Interviewer: The target is a CAP domain-containing protein from an unclassified Streptomyces: MNRKIAYTATLITAVAFFTSAGSCDPGAPGSSQSVLDAVNEKRVSVGCPKVKGDEKLRIAADKYVVDLHDHPEVRNKPWPHPGSDGSTAPSRISAAGFAPATNIGEIAFVDTTAKTQDQHVTDTINWWWASPPHRAAISDCAFTRAGVALVYPNNQWFTVVSFGRLQGD

The starting minibinder has 86 residues: MSFAQKDGKLAIRLPREFLESIKKLVEEFRKENPDAAKSGKKVFEVEVEDEAIYLVMMDGWYAPEWKESVEKFFEKLREILGDPLG

Computed backbone of the complex, before any changes:
């Protein structure tokens, strides 16, 4: 009678890990997960719960990372991450269907220095952690979900993480 | 950056270390835009909690009459917070 318990342990959270649908240029295999793992390592270090991958947040992150790649003039815009189409982080997240949200965040890193993805994961998380407003976003324990998107053309690294909390989470 | 709701309004959540800089920026905005203070809208408010401050976007902050002043505010915010993108 114990075999029934075993089949209930099947995890169906893999939907959040479909990286092939969210990038203008495909990222290297596993890169979105590496960024998510690095973010969660920092969150655990400050006592926050881990964020779970979320496909709608990934779609929102993908729209902004593609925008940063395709529209370099966006890279010089001030806070709060305006898109080339006038979008904002909240409007991109809502448009991706992540609603109703009580908490939203977005961080990005644009590095045009050619490096390997492993080097960029380390540089990205270290840069965010050293930057107080980015560290504060990673350390916001209210977030329950995240989506990661990246483009990696010519070994350059553009990464966006969108964070969220749905009402009822 | 983190966004949250404070009493139904959109807010940017920031570390407490930015309190004095953000208060000064909001005060400068109000001096440059006295009609906002007179209307009671204020456009921006700062709220303080134990572990964070909140830059609250009051109703009407996105209205066309404030557009240029709000853009300047966010440019100065970048000078305080650093590069948003690396």
């Amino acid at each position: 009678m114990n075999r029934k318990i075993a089949y209930t342990a099947t995890l169906i959270t893999a939907v959040a890990f479909f990286t092939s649908a969210g990038s203008c240029d495909p990222g290297a295999p596993g890169s979105s997960q590496s960024v998510l793992d690095a973010v969660n390592e920092k969150r655990v270090s400050v006592g926050c719960p881990k964020v779970k991958g979320d496909e709608k947040l990934r779609i929102a992150a993908d729209k902004y990372v593609v925008d940063l790649h395709d529209h370099p003039e966006v890279r010089n815009k001030p806070w709060p991450h305006p898109g080339s189409d006038g979008s904002t982080a909240p409007s991109r997240i809502s448009a991706a269907g992540f609603a109703p949200a009580t908490n939203i965040g977005e961080i990005a890193f644009v590095d045009t220095t050619a490096k390997t993805q492993d080097q960029h994961v380390t540089d990205t998380i270290n840069w965010w952690w050293a930057s107080p407003p980015h560290r504060a976003a990673i350390s916001d324990c209210a977030f329950t979900r995240a989506g990661v998107a990246l483009v990696y053309p010519n070994n350059q690294w553009f990464t966006v993480v969108s964070f969220g909390r749905l009402q009822g989470d | 950056m983190s966004f949250a709701q404070k009493d139904g309004k959109l807010a940017i959540r920031l570390p407490r270390e930015f309190l004095e800089s953000i208060k000064k920026l909001v005060e400068e905005f109000r001096k440059e835009n006295p009609d906002a203070a007179k209307s009671g809208k204020k456009v921006f408010e700062v709220e303080v909690e134990d572990e964070a401050i909140y830059l609250v976007m009051m109703d009407g902050w996105y209205a066309p009459e404030w557009k240029e002043s709000v853009e300047k505010f966010f440019e100065k915010l970048r000078e305080i917070l650093g590069d948003p993108l690396g």

Where do they meet?

Designer: Structures and binding outcomes here are a model's predictions, not measurements. The binder's first strand pairs with target I104 and E106. Its first helix rests on target P132 and P133, its second covers the target's P78, W79 and P80 loop, and its tail reaches target V110.

Interviewer: Each trial mutates the incumbent, the best binder so far. What do R78Y and P84V do?

Designer: Predicted binding is far weaker. Binder R78, in the second helix, hydrogen-bonds to the target's N76 backbone, and both it and tail residue P84 lie against target W79. The variant cannot be placed reliably, and neither mutation can be blamed alone.

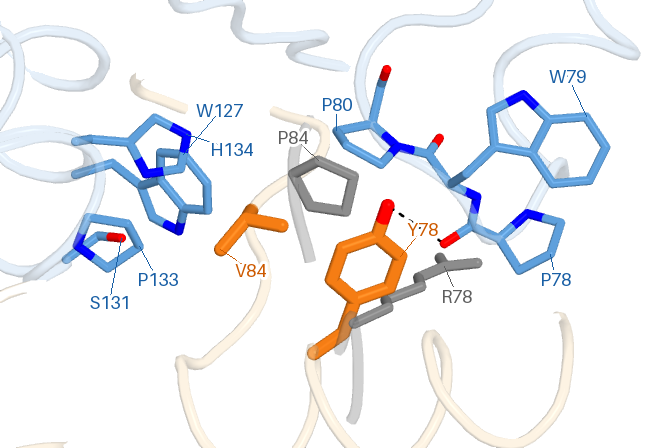
R78Y and P84V near target W79 and H134, with old side chains gray, new ones orange and target residues blue. Here and below, any dashes link polar atoms that lie close in one sampled model; the text goes by what most predictions agree on, which may be fewer bonds.

Interviewer: And D83A, in the tail?

Designer: It is expected to hurt. Aspartate only grazes target W79, W127 and H134. Alanine meets target P133, but the binder shifts and its F18 leaves that proline. The aspartate may help shape the tail.

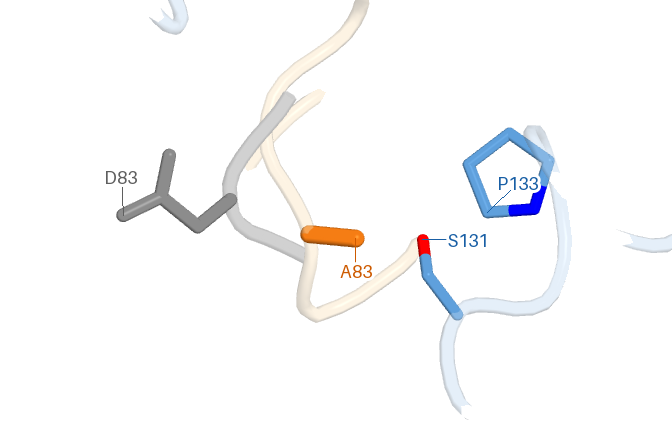
D83A beside target S131 and P133, with the old binder overlaid on the new pose.

Interviewer: What about F3H with F74L?

Designer: The modelled interface deteriorates sharply, leaving no dependable pose. First-strand F3 nestles among target P80, P90 and I104, while second-helix F74 covers target W79 and P80. These nonpolar surfaces plausibly prefer phenylalanine to a polar ring or smaller side chain.

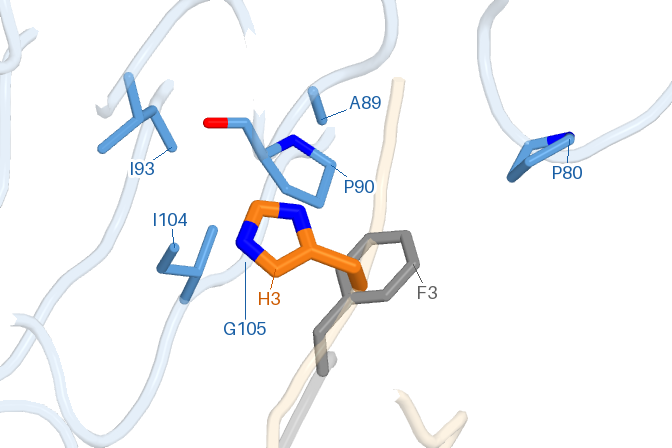
F3H overlaid on the earlier pose, near target P80, P90 and I104.

Interviewer: How does R78P fare?

Designer: It is predicted to boost binding and becomes the incumbent. Proline keeps contact with target W79 but gives up the hydrogen bond to target N76, while binder L81 gains target P133. Proline usually strains helices, and the contacts don't clearly explain the benefit.

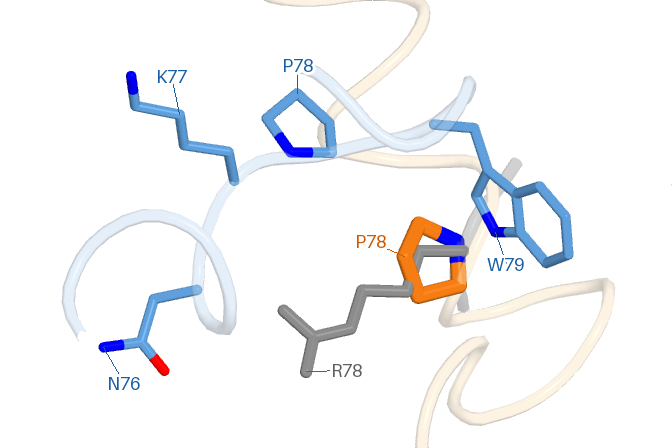
R78P beside target N76 and W79.

Interviewer: What happens with G86L, at the tail's tip?

Designer: Predicted binding is much weaker. Glycine scarcely touches the target, whereas leucine engages target A108 and V110. However, binder M1 and L77 lose target W79, suggesting the local gain disturbs packing elsewhere.

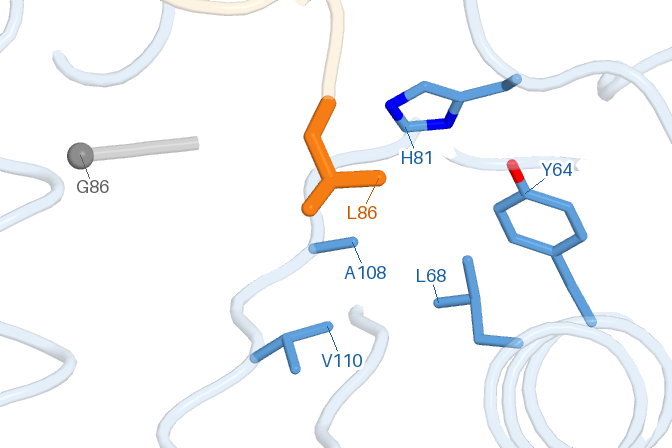
G86L near target A108 and V110, with the old binder overlaid on the new pose.

Interviewer: And F3L with L85F?

Designer: They are expected to reduce affinity greatly. Binder F3 and tail residue L85 make backbone hydrogen bonds with target I104 and V110, respectively. No credible pose emerges with both changed, so their separate effects are unknown.

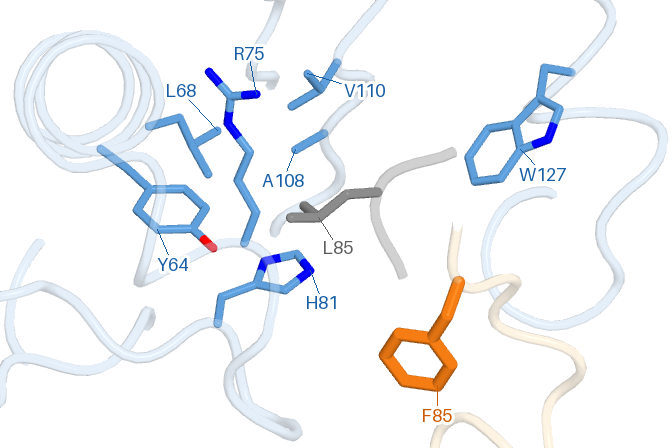
L85F overlaid on the earlier pose, near target R75 and V110.

Interviewer: What about L81Y, in the second helix?

Designer: The modelled interface deteriorates badly. Leucine bridges target W79 and P133, but tyrosine keeps only P133. Binder M1, L77 and P78 also lose the tryptophan, perhaps because the larger ring fits poorly.

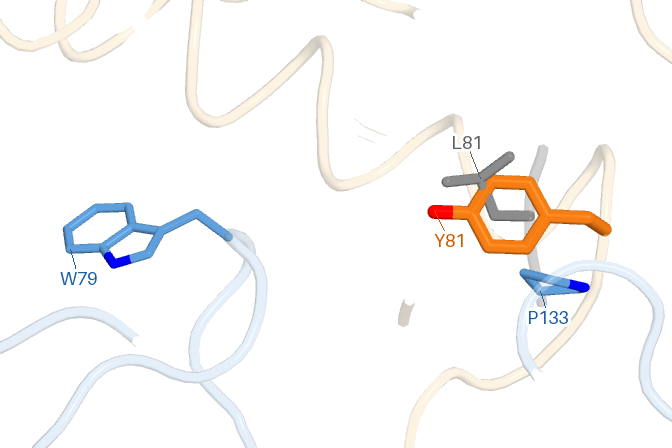
L81Y with target W79 and P133.

Interviewer: How do L10M and F18L fare?

Designer: They are predicted to diminish binding severely. Second-strand L10 touches target P90, and first-helix F18 covers target P132 and P133. Aromatic rings stack well on prolines, but without a trustworthy pose or separate mutations, that explanation is tentative.

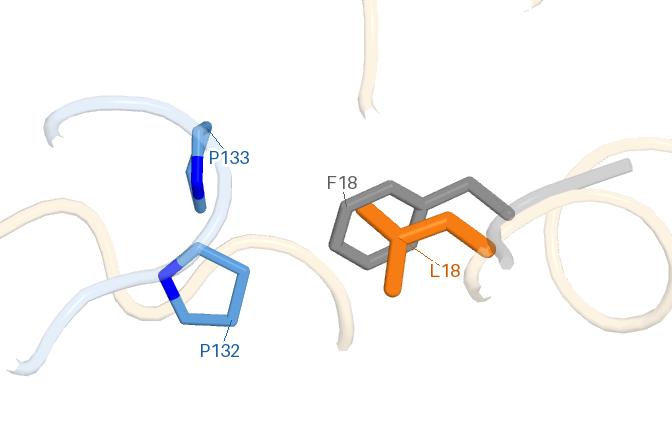
F18L beside target P132 and P133.

Interviewer: What about Q5Y with the reversion P78R?

Designer: Predicted binding is stronger, and both carry forward. Glutamine only brushes target T102; tyrosine lies against target A101 and T102 and pairs backbones with the latter, apparently extending the first strand's grip. Arginine regains its bond to target N76. Neither earns sole credit.

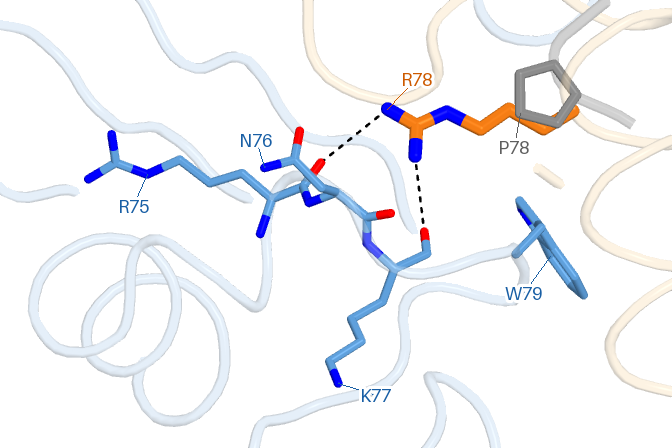
P78R near target N76 and W79.

Interviewer: And F3Y with P64E?

Designer: The pair is expected to help and forms the new incumbent. Binder Y3 keeps target P90 and I104, though it drops target P80. Position 64, in the second helix, has no steady contact either way. Binder L85 gains target L68, but the cause of the improvement is unclear.

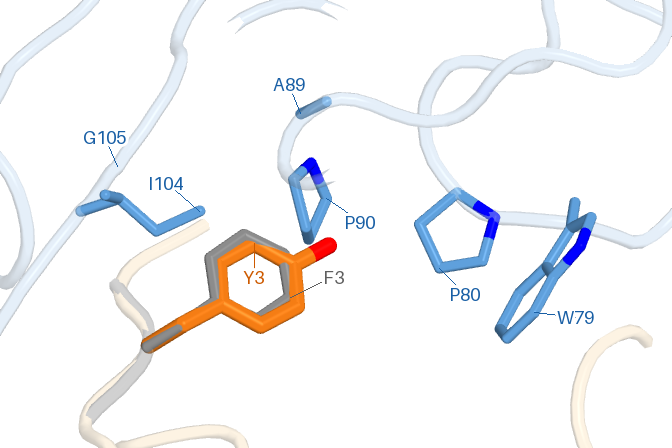
F3Y among target P80, P90 and I104.

Interviewer: What do L10Y and L85F do together?

Designer: They are expected to reduce affinity. Binder position 10 leaves target P90, position 85 leaves target L68, R75 and V110, and both new rings settle on target W79 and P80. The binder shifts and loses its pairing with target I104 and E106, a likely cost.

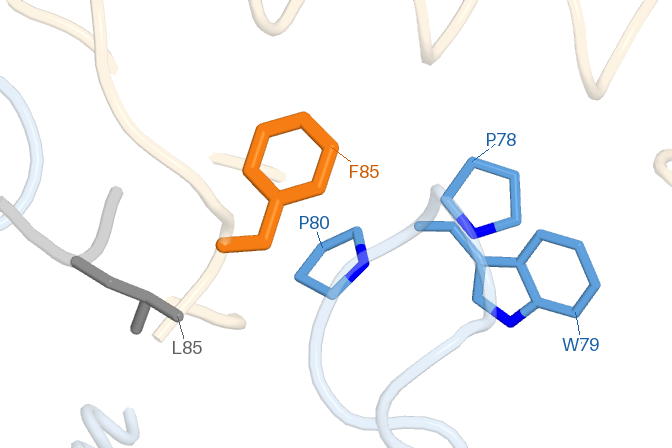
L85F near target P78, W79 and P80, with the old binder overlaid on the new pose.

Interviewer: How about G86F?

Designer: Predicted binding is essentially unchanged, so the incumbent stays. Unlike glycine, phenylalanine settles against the target's W79 loop, but the tail loses backbone bonds to target H134 and V110. Gains and losses may cancel, and bulk alone cannot explain G86L.

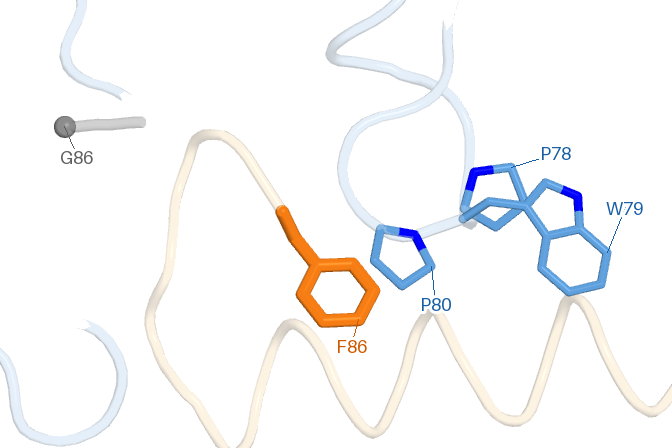
G86F near target P78, W79 and P80, with the old binder overlaid on the new pose.

Interviewer: And F74V?

Designer: It is predicted to diminish binding. Phenylalanine spans target W79 and P80, while valine touches target P78 and W79. A short, branched side chain probably covers this ring-rich surface less well.

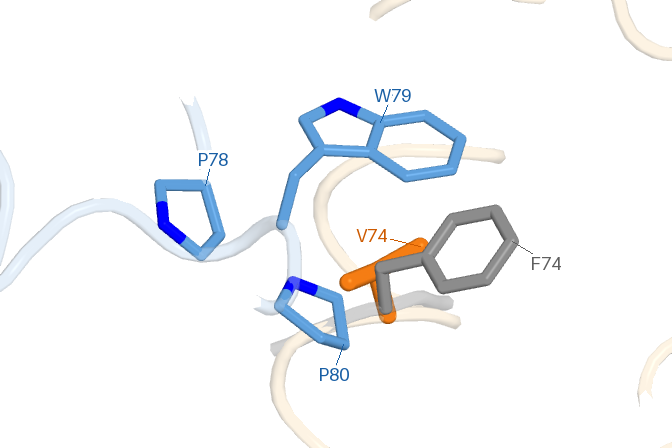
F74V beside target P78, W79 and P80.

Interviewer: What does the loop mutation Y62I do?

Designer: Expected affinity holds about level, and the mutation is dropped. Neither side chain touches the target steadily, although contacts elsewhere rearrange, with binder R78 bonding to target N76 and binder G82 to target W79.

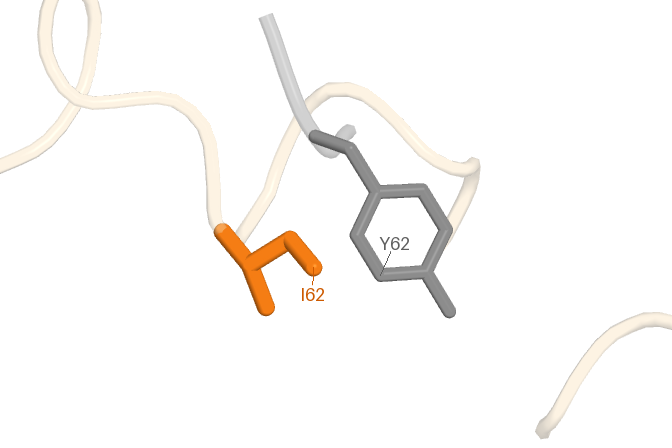
Y62I, with no target residue close enough to draw.

Interviewer: And its neighbor, W61Y?

Designer: The modelled interface improves, and this mutation is kept. Neither ring makes steady target contact. The changes elsewhere match those seen with Y62I, so they don't explain the gain.

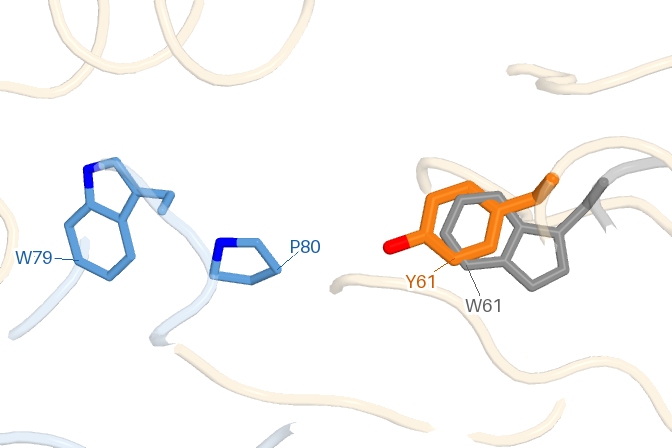
W61Y with target W79 and P80.

Interviewer: What about Y5S with L81H?

Designer: Predicted binding is far weaker. Binder Y5 rests on target T102 and binder L81 on target W79, but neither replacement holds a steady contact. Lost nonpolar packing is a plausible cause, at either position or both.

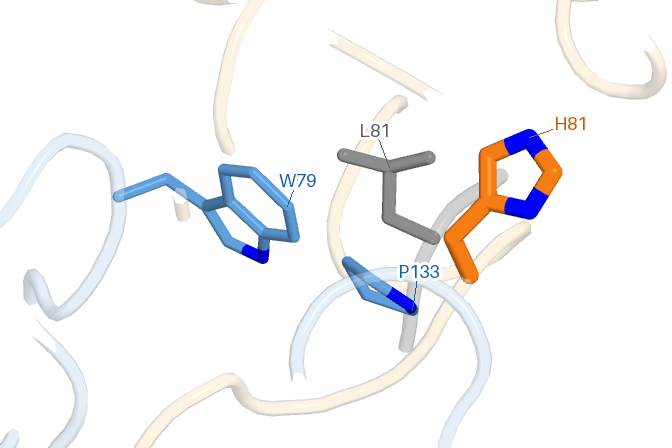
L81H near target W79 and P133.

Interviewer: Which design comes out best overall?

Designer: The one carrying F3Y, Q5Y, W61Y and P64E, with predicted binding far stronger than at the start: MSYAYKDGKLAIRLPREFLESIKKLVEEFRKENPDAAKSGKKVFEVEVEDEAIYLVMMDGYYAEEWKESVEKFFEKLREILGDPLG

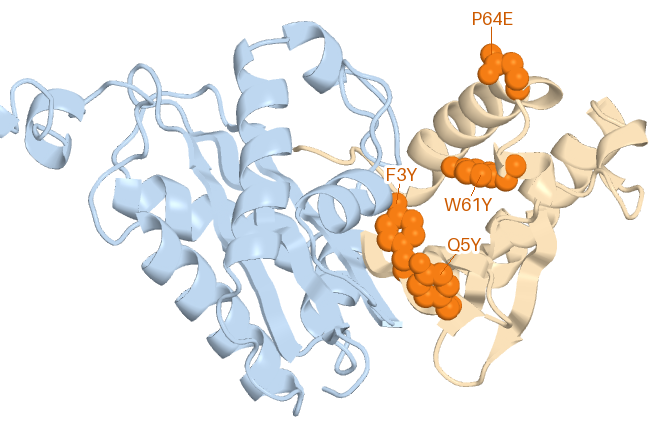
The final complex, with the target pale blue, the binder pale orange and side chains differing from the start as orange spheres.

Interviewer: So what does this target want from a binder?

Designer: The predictions favor a first strand paired with target I104 and E106, carrying phenylalanine or tyrosine at binder position 3 and tyrosine at 5, though that evidence comes from paired mutations. Around target W79, they favor an aromatic ring at binder position 74 and leucine at 81. Binder position 78 accepts arginine or proline. The best design also keeps binder F18 on target P132 and P133, and binder P84 and L85 bonded through their backbones to target H134 and V110. Tyrosine at binder position 61 is favored for no evident reason.

They disfavor shrinking binder F74, putting tyrosine at 81, alanine at 83 or leucine at 86, and gaining new contacts at the expense of the strand pairing or the packing around target W79.